An antibody Fv against a vanillic acid non-oxidative decarboxylation protein

The target was a small protein from Bacillales, annotated as a vanillic acid non-oxidative decarboxylation protein, and the sequence used may be just one domain of it. Its site consisted mostly of loops, flanked by short strands and a little helix.

Target sequence: MEYYKNKVSWCPICDQGWIEIIKHKNTKELFVWCSECESCWEHPLSSSQKMKAGSIFATDGQIEEPTDPEIQLMKWSNYILKT

Starting Fv: VH: QVQLQQPGTELVNPGASLKMSCKTSGYSIILGSIHWVKQTPGQGLEWIGAIFPNIGFISYSQKFKGKATLTTDTSSSTAYMQLSSLTSEDSAVYYCARNDERNKQYWGQGTSVTVSS VL: QIVLTQSPSSLAVSVGEKVTLSCKSSQSVLLESKNGDLLAWYQQKSGRSPKLLLHWASTRASGVPDRFTGSGSGTDFTLTISSVKAEDLAVYYCQQGLNGVYTFGGGTKLEIK

The predicted pose of the binder on its target:
């Protein structure tokens, strides 16, 4: 998995990593998470509200990197930060 | 290569406001956070607040609400902290800092503020 | 409001000695999503900016020597320097960042005899 490929924001929960788009392996649903603290949100904009993040049990080895077409289908490409 | 540049000293009158800068280089200011920390000479560190420009999130220590205001100017890659209604208790060194990925952290060298009586 | 209490306030040791510094939190600093403590340790030498030593209670920051180790969980945390060097003369602070609000401990001044 490429490190920090689909970054959407800097994590305000731990201040130590990027929030990035990721996919649940079993359900194939896209969500966003901080790989450093495993906080997660359902949508790129949800992370910007500093809301209490969910604890993601689906991150216990049940995630995979989404493809660019999957991100585009969700209309999330515009949330990815240009670096 | 990442640097946070702060002015070295500021002399100000009691009752005035002071807006101090933290210019970032080697890293885009909107991609991370900037924290501000106060240190009175011979005293410990006090966290003032943090700003996350990309998401518009600002958090303040309760002690500094109403005293400090954090802003950024992305066109100049500069973070600012404004202190209002200055007193001698505001005389201190003020640091800006940011975390980066891979366990890296960067600090400015600090601005020494003296509020003349 | 999470308060961090550090002890001792100061101590003096000889080069080569083992040093143990305490940081106690008034509340848990556990971040539930990671099941890890949002606690950091800083070193500040006179006239210098603080330097991050450890984060997540026990993870060393980039470039920090192996002689610095962190331990503890929940509310009780320890920084250990296994064999003090003269360059370790500094004030050491703990810091927590739970719920987006950060606090520092009062610091421990380490002197070299």
């Amino acid at each position: 998995m490429e490190y920090y490929k689909n970054k959407v924001s800097w994590c305000p929960i731990c201040d130590q990593g990027w929030i990035e788009i990721i996919k649940h392996k079993n359900t194939k649903e896209l969500f966003v998470w901080c790989s450093e603290c495993e906080s997660c949100w359902e949508h790129p904009l949800s992370s910007s509200q500093k809301m209490k993040a969910g604890s993601i049990f689906a991150t216990d080895g049940q995630i995979e990197e989404p493809t660019d077409p999957e991100i585009q289908l969700m209309k999330w490409s515009n949330y990815i930060l240009k670096t | 290569q990442v640097q946070l540049q702060q002015p070295g000293t500021e002399l100000v009158n009691p009752g005035a406001s002071l807006k101090m800068s933290c210019k970032t280089s080697g890293y885009s200011i909107i991609l991370g956070s900037i924290h501000w920390v106060k240190q009175t000479p011979g005293q410990g560190l006090e966290w003032i607040g943090a700003i996350f420009p990309n998401i518009g999130f600002i958090s303040y220590s309760q002690k500094f609400k109403g005293k400090a205001t954090l802003t950024t100017d992305t066109s100049s890659s500069t973070a600012y902290m404004q202190l209002s209604s200055l007193t001698s208790e505001d005389s201190a060194v003020y640091y800006c800092a940011r975390n980066d990925e891979r366990n890296k952290q960067y600090w400015g060298q600090g601005t020494s503020v003296t509020v003349s009586s | 409001q999470i308060v961090l209490t550090q002890s001792p306030s100061s101590l003096a040791v000889s080069v080569g000695e083992k040093v143990t510094l305490s940081c106690k939190s008034s509340q848990s600093v556990l971040l539930e999503s990671k099941n890890g403590d949002l606690l950091a340790w800083y070193q500040q030498k006179s006239g210098r900016s603080p330097k991050l030593l450890l984060h997540w209670a026990s993870t060393r920051a980039s470039g920090v020597p192996d002689r610095f180790t962190g331990s503890g969980s929940g509310t009780d945390f320890t920084l250990t320097i296994s064999s003090v060097k003269a360059e370790d003369l500094a004030v050491y602070y703990c810091q927590q960042g739970l719920n987006g609000v950060y606090t520092f401990g009062g610091g421990t001044k380490l002197e070299i005899k």

All structures and binding effects here were computed rather than measured, so however plausible, they remain predictions. Numbering runs sequentially along each chain. Binder residues carry VH or VL, and the others are the target's.

At the start, VH Ser33, His35 and Asn99 converged on the target's Asp15, with VH Phe52 alongside and VH Leu31 against Trp18 and Leu81. VL covered Ile13, Cys14, Gln16 and the stretch from Glu36 to Ser39. Each mutant was built on the running best and compared with it.

The first mutant combined VH N54E with VL S33P and was predicted to be strongly deleterious. VH Asn54 had only grazed the target, whereas VL Ser33 had hydrogen-bonded to Ser39 and the Cys37 backbone. Proline cannot donate such bonds, but with no reliable pose to inspect, neither swap could be blamed individually.

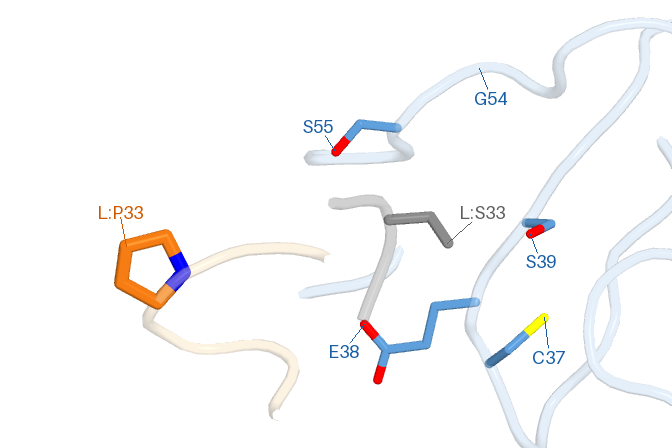
VL S33P overlaid on the earlier pose near Cys37, Glu38 and Ser39, with the old side chain gray, the new one orange and target residues blue. These views use one predicted model apiece and draw its polar contacts as dashes; some don't hold up in repeat predictions, and the text doesn't count them.

VH I55V with VH E101T was expected to hurt badly. VH Ile55 in CDR-H2 had rested on Pro12 and Ser48, and VH Glu101 in CDR-H3 had hydrogen-bonded to Trp18. Both replacements were shorter and may have fallen out of reach, though the mutant gave no trustworthy pose.

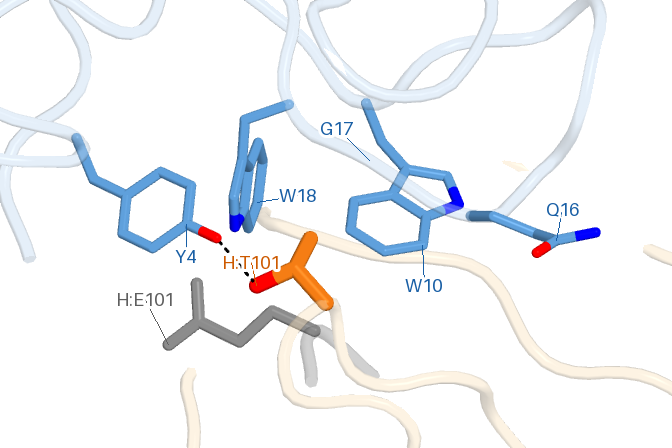
VH E101T with the target's Trp10, Gln16 and Trp18.

Pairing VH G32P with VL E32D made the modelled interaction much weaker, leaving no dependable pose. VH Gly32 had merely brushed Trp10, and VL Glu32 had no consistent contact, so lost contacts explained little. Proline may have denied CDR-H1 a backbone shape that glycine allowed.

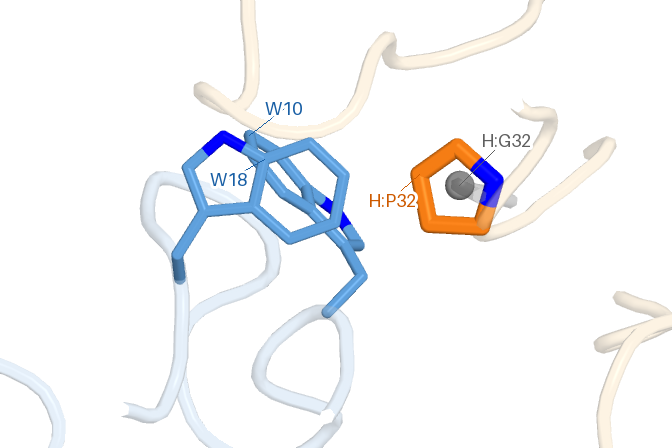
VH G32P overlaid on the earlier pose beside Trp10 and Trp18.

VL H55S and VL W56K together were predicted to be neutral. The framework serine kept the histidine's hydrogen bond to Gln16. The lysine, in CDR-L2, still lay against Gln16 and bonded to the Glu36 backbone, but gave up the tryptophan's bond to Gln16 and its packing on Cys14 and Cys37. Polar contact apparently could substitute for some aromatic surface here. The starting design remained the running best.

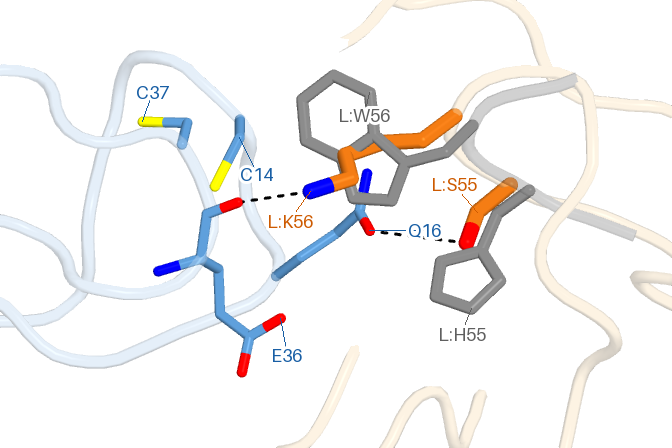
VL W56K and H55S with Cys14, Gln16, Glu36 and Cys37.

Next came VL L38F with VL Y102A, predicted to diminish binding sharply. VL Leu38 had sat against Cys14, and VL Tyr102 at the edge of Cys14 and Asp15. No credible pose emerged. Adding bulk in CDR-L1 while removing a ring from CDR-L3 may have distorted the surface facing this loop.

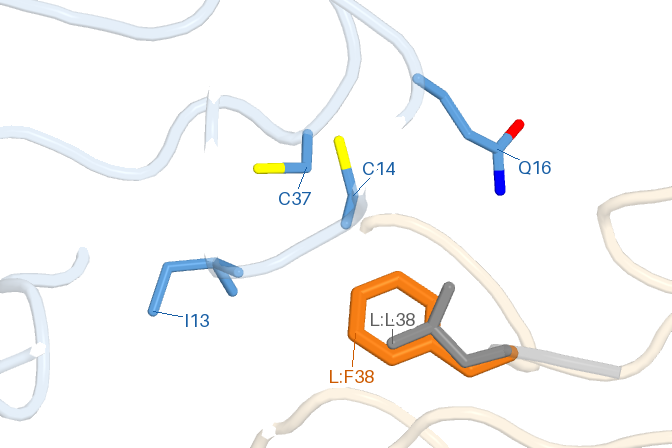
VL L38F overlaid on the earlier pose near Ile13, Cys14, Gln16 and Cys37.

VH L31A plus VH F52L was predicted to be very harmful. The original leucine had covered Trp18 and Leu81, and the phenylalanine Trp10, Pro12 and Asp15. Trimming both probably removed too much nonpolar surface, although the pose was too uncertain to show it.

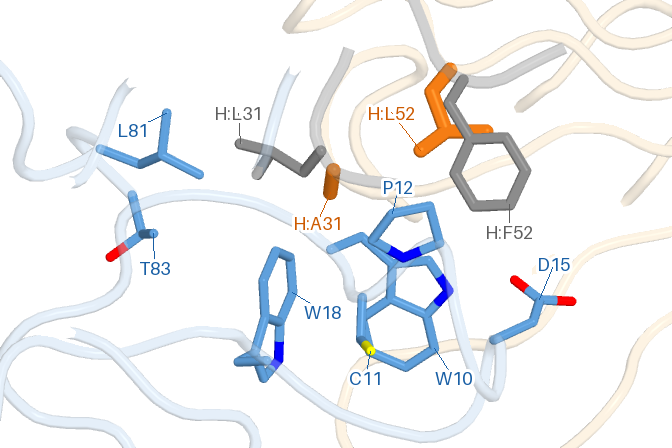
VH L31A and F52L overlaid on the earlier pose with Trp10, Pro12, Asp15, Trp18 and Leu81.

VH D100V, combined with VL S33P, was predicted to be beneficial. VH Asp100 had hardly touched Trp10, whereas the valine hydrogen-bonded through its backbone to Trp18, which lost its bond to VH Glu101. The proline traded the serine's hydrogen bonds for packing on Ser39 and Ser55, and VH Arg102 gained a salt bridge to Glu36. Removing a charge beside the tryptophans may have let CDR-H3 settle differently, and the proline was evidently acceptable in this company. This became the running best.

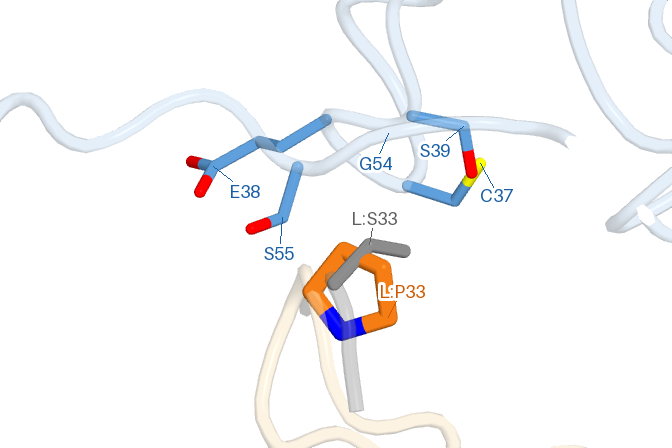
VL S33P with Cys37, Ser39 and Ser55.

With VH I55F and VH F57L, the modelled interaction was essentially unchanged. The new phenylalanine added Ser9 and Trp10 to the isoleucine's contacts with Pro12 and Ser48, while the leucine lay on Lys50 as its predecessor had. Wider contact in CDR-H2 brought no net gain, and neither swap was kept.

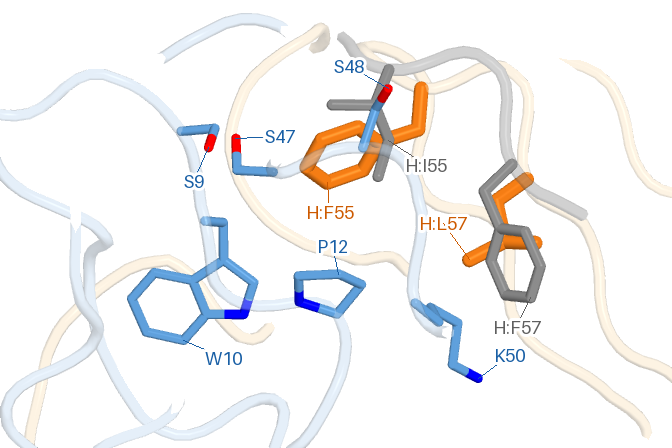
VH I55F and F57L with Ser9, Trp10, Pro12, Ser48 and Lys50.

VH R102S with VL L38M was expected to hurt. Methionine kept the leucine's contact with Cys14, but serine lost the arginine's packing and salt bridge with Glu36 and only skimmed its neighbours. The likelier cause was a side chain too small to engage that part of the target.

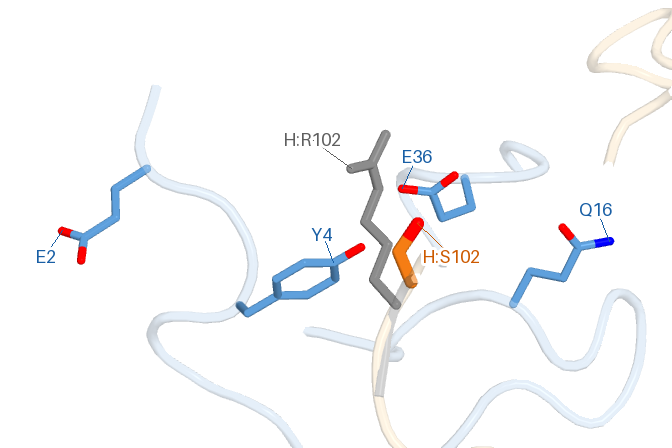
VH R102S with Tyr4, Gln16 and Glu36.

VH N54E returned alongside VL G100R, and the pair was predicted to boost binding. The glutamate stayed marginal, near Val8, Ser9 and Trp10. Where VL Gly100 in CDR-L3 had offered almost nothing, arginine reached the Pro12 backbone and lay against Met51, and VH Tyr27 gained a hydrogen bond to Lys7. Arginine suits an exposed backbone carbonyl and seemed the likelier contributor, though it was not tested alone. Both swaps joined the running best.

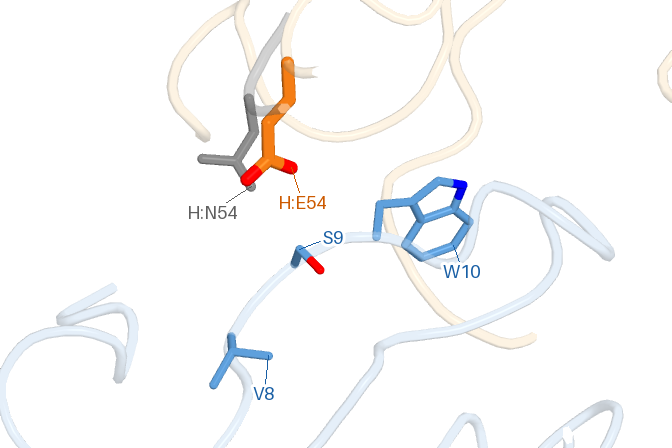
VH N54E beside Val8, Ser9 and Trp10.

The modelled interaction became far weaker with VH Y27F and VH F52V. Lacking the hydroxyl, VH Phe27 lost the bond to Lys7 and also left Trp18. The valine touched Trp10 instead of Pro12 and Asp15, and VH Asn99 stopped packing on Asp15. Either the hydroxyl or the ring, or both, seemed to matter.

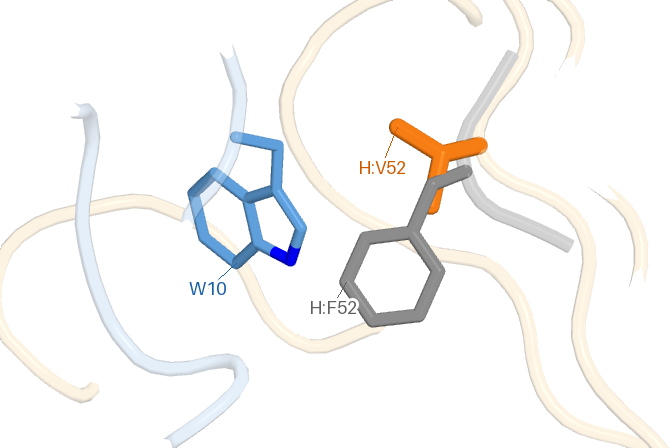
VH F52V beside Trp10, with the old binder overlaid on the new pose.

VH S33T with VH E101V was predicted to be highly deleterious. Threonine failed to keep the serine's hydrogen bond to Asp15, perhaps because its methyl group did not fit. Valine found Tyr3 and Tyr4 where the glutamate had made little contact, but VH Tyr27 came away from Lys7 and Trp18.

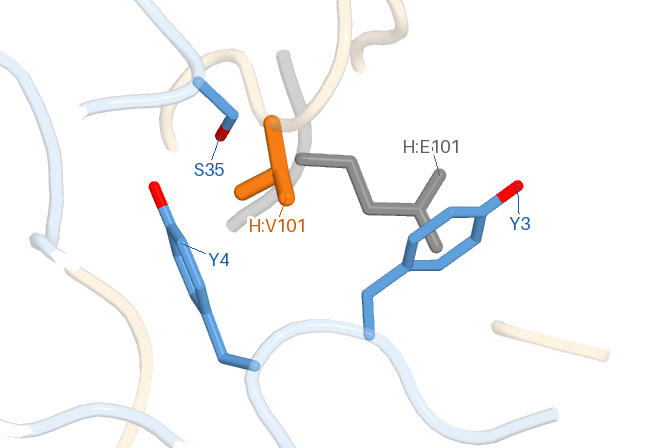
VH E101V with Tyr3, Tyr4 and Ser35, the old binder overlaid on the new pose.

VH E54S and VH F57D were expected to hurt considerably. Yet serine gained a hydrogen bond to the Trp10 backbone, and aspartate formed a salt bridge with Lys50. Against that, Met51 lost its cover from VH Phe57 and Ile55, and the bond from VH Tyr27 to Lys7 disappeared. Exposed polar pairs may have been poor compensation, though the contacts hardly explained so large a drop.

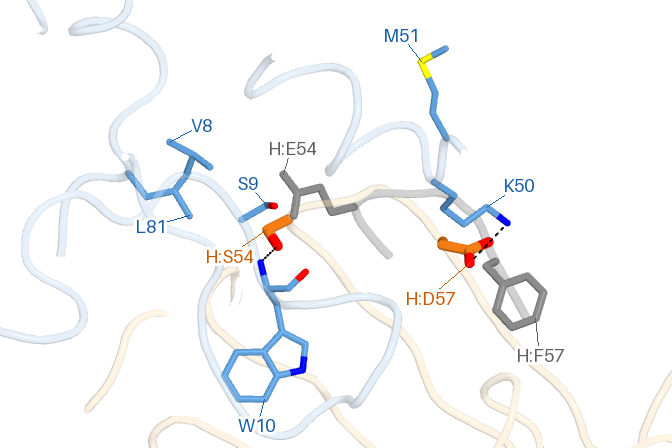
VH E54S and F57D with Trp10, Lys50 and Met51.

Combining VH S33D with VL L31I was predicted to diminish binding severely. VH Ser33 had bonded to Asp15, and VL Leu31 had lain on Ile13 and Cys14. No convincing pose remained, but a carboxylate facing Asp15 would be expected to repel it, making that swap the stronger suspect.

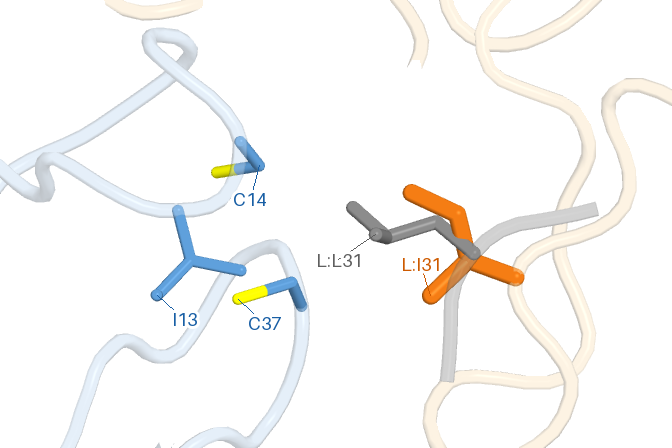
VL L31I overlaid on the earlier pose near Ile13, Cys14 and Cys37.

VH R102N with VL Y102W was predicted to be helpful. Asparagine gave up the salt bridge but hydrogen-bonded to Tyr4, Glu36 and the Trp18 backbone, while packing on Tyr4 and Gly17. The tryptophan lost the tyrosine's bond to Asp15, and VH Val100 lost its backbone bond to Trp18. A compact amide, able both to donate and to accept, plausibly fitted this niche better than arginine. Both swaps were carried into the new running best.

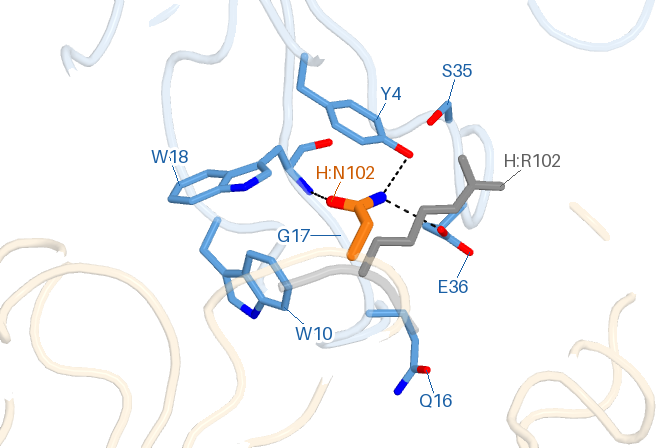
VH R102N with Tyr4, Gly17, Trp18 and Glu36.

VH E101D with VH N102P was predicted to be harmless, though no gain. The acidic residue remained peripheral, and proline replaced the asparagine's hydrogen bonds with packing on Tyr4, Trp10 and Trp18. This aromatic niche apparently accepted a snug nonpolar ring too. The running best stayed as it was.

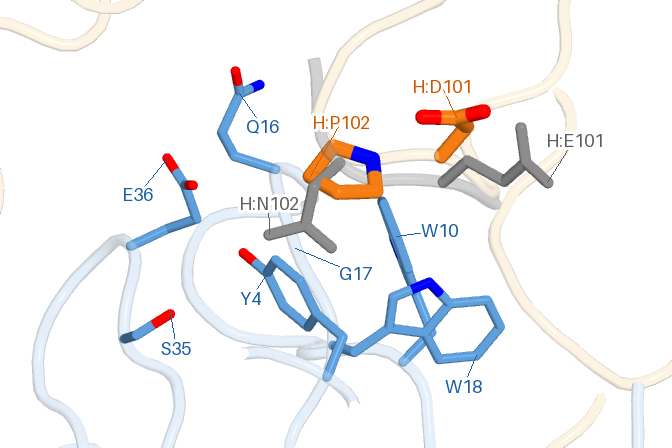
VH N102P and E101D with Tyr4, Trp10, Trp18 and Glu36.

VH F52I with VH N102R was predicted to be markedly harmful. The pose shifted, isoleucine met Trp10 instead of Asp15, and VH Tyr27 left Lys7, Trp18 and Thr83. Arginine replaced the asparagine's network with a backbone bond to Gln16. Since arginine had served in earlier designs, losing the phenylalanine seemed the likelier source of so large an effect.

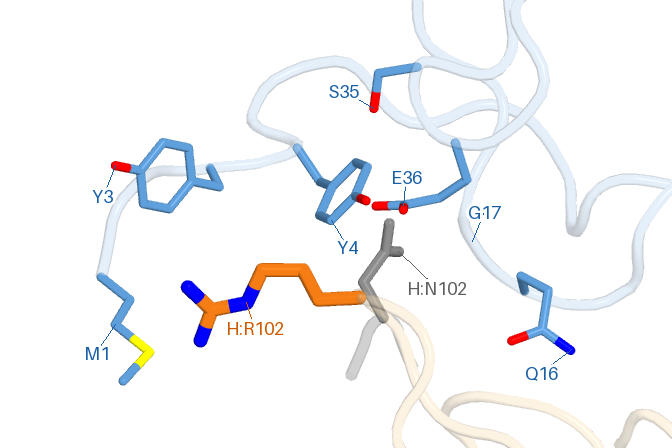
VH N102R with Tyr4, Gln16 and Glu36.

VH Y27D with VH L31F left the modelled interaction much weaker. Phenylalanine preserved the leucine's contacts with Trp18 and Leu81, but aspartate kept none of the tyrosine's with Lys7, Trp18 and Thr83, despite a charge complementary to the lysine. VH Val100 also left Trp18. The site seemed to need the tyrosine's reach and surface more than a charge.

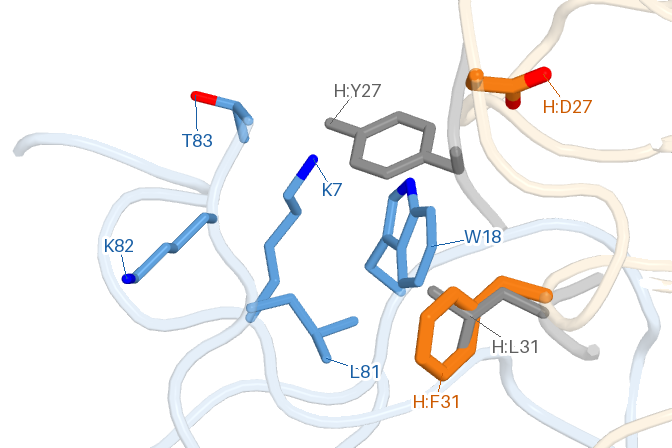
VH L31F and Y27D with Lys7, Trp18, Leu81 and Thr83.

The best design overall carried VH N54E, D100V and R102N with VL S33P, G100R and Y102W. It was predicted to bind far better than the start, with a confidently modelled interface.

Final Fv: VH: QVQLQQPGTELVNPGASLKMSCKTSGYSIILGSIHWVKQTPGQGLEWIGAIFPEIGFISYSQKFKGKATLTTDTSSSTAYMQLSSLTSEDSAVYYCARNVENNKQYWGQGTSVTVSS VL: QIVLTQSPSSLAVSVGEKVTLSCKSSQSVLLEPKNGDLLAWYQQKSGRSPKLLLHWASTRASGVPDRFTGSGSGTDFTLTISSVKAEDLAVYYCQQGLNRVWTFGGGTKLEIK

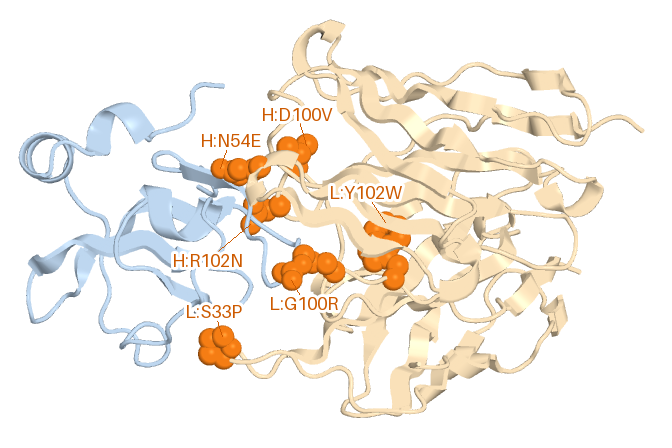
The final complex, with the target pale blue, the binder pale orange and the side chains that differ from the start as orange spheres.

Taken together, the predictions favored small or neutral hydrogen-bond donors around Asp15, namely VH Ser33, His35 and Asn99, with the ring of VH Phe52 beside them. Around Trp18 they favored tyrosine at VH 27 and nonpolar side chains at VH 31 and 100. The niche by Tyr4 and Glu36 suited a compact residue that filled it, asparagine or proline at VH 102. In VL, the preferred design placed Leu31 on the target's Ile13 and Cys14, Pro33 and Lys34 along the Cys37 stretch, a hydrogen-bonding residue at 55 facing Gln16, and Arg100 reaching the Pro12 backbone.

The predictions disfavored branching or negative charge at VH 33, aliphatic replacements for VH Phe52, loss of VH Tyr27, and trading nonpolar cover at VH 57 for an exposed salt bridge. Proline at VH 32, β-branched residues at VH 101 and replacements for VL Leu38 also appeared only in mutants predicted to be weaker. Because every swap came with a partner, these preferences were inferences, firmest where different mutants agreed.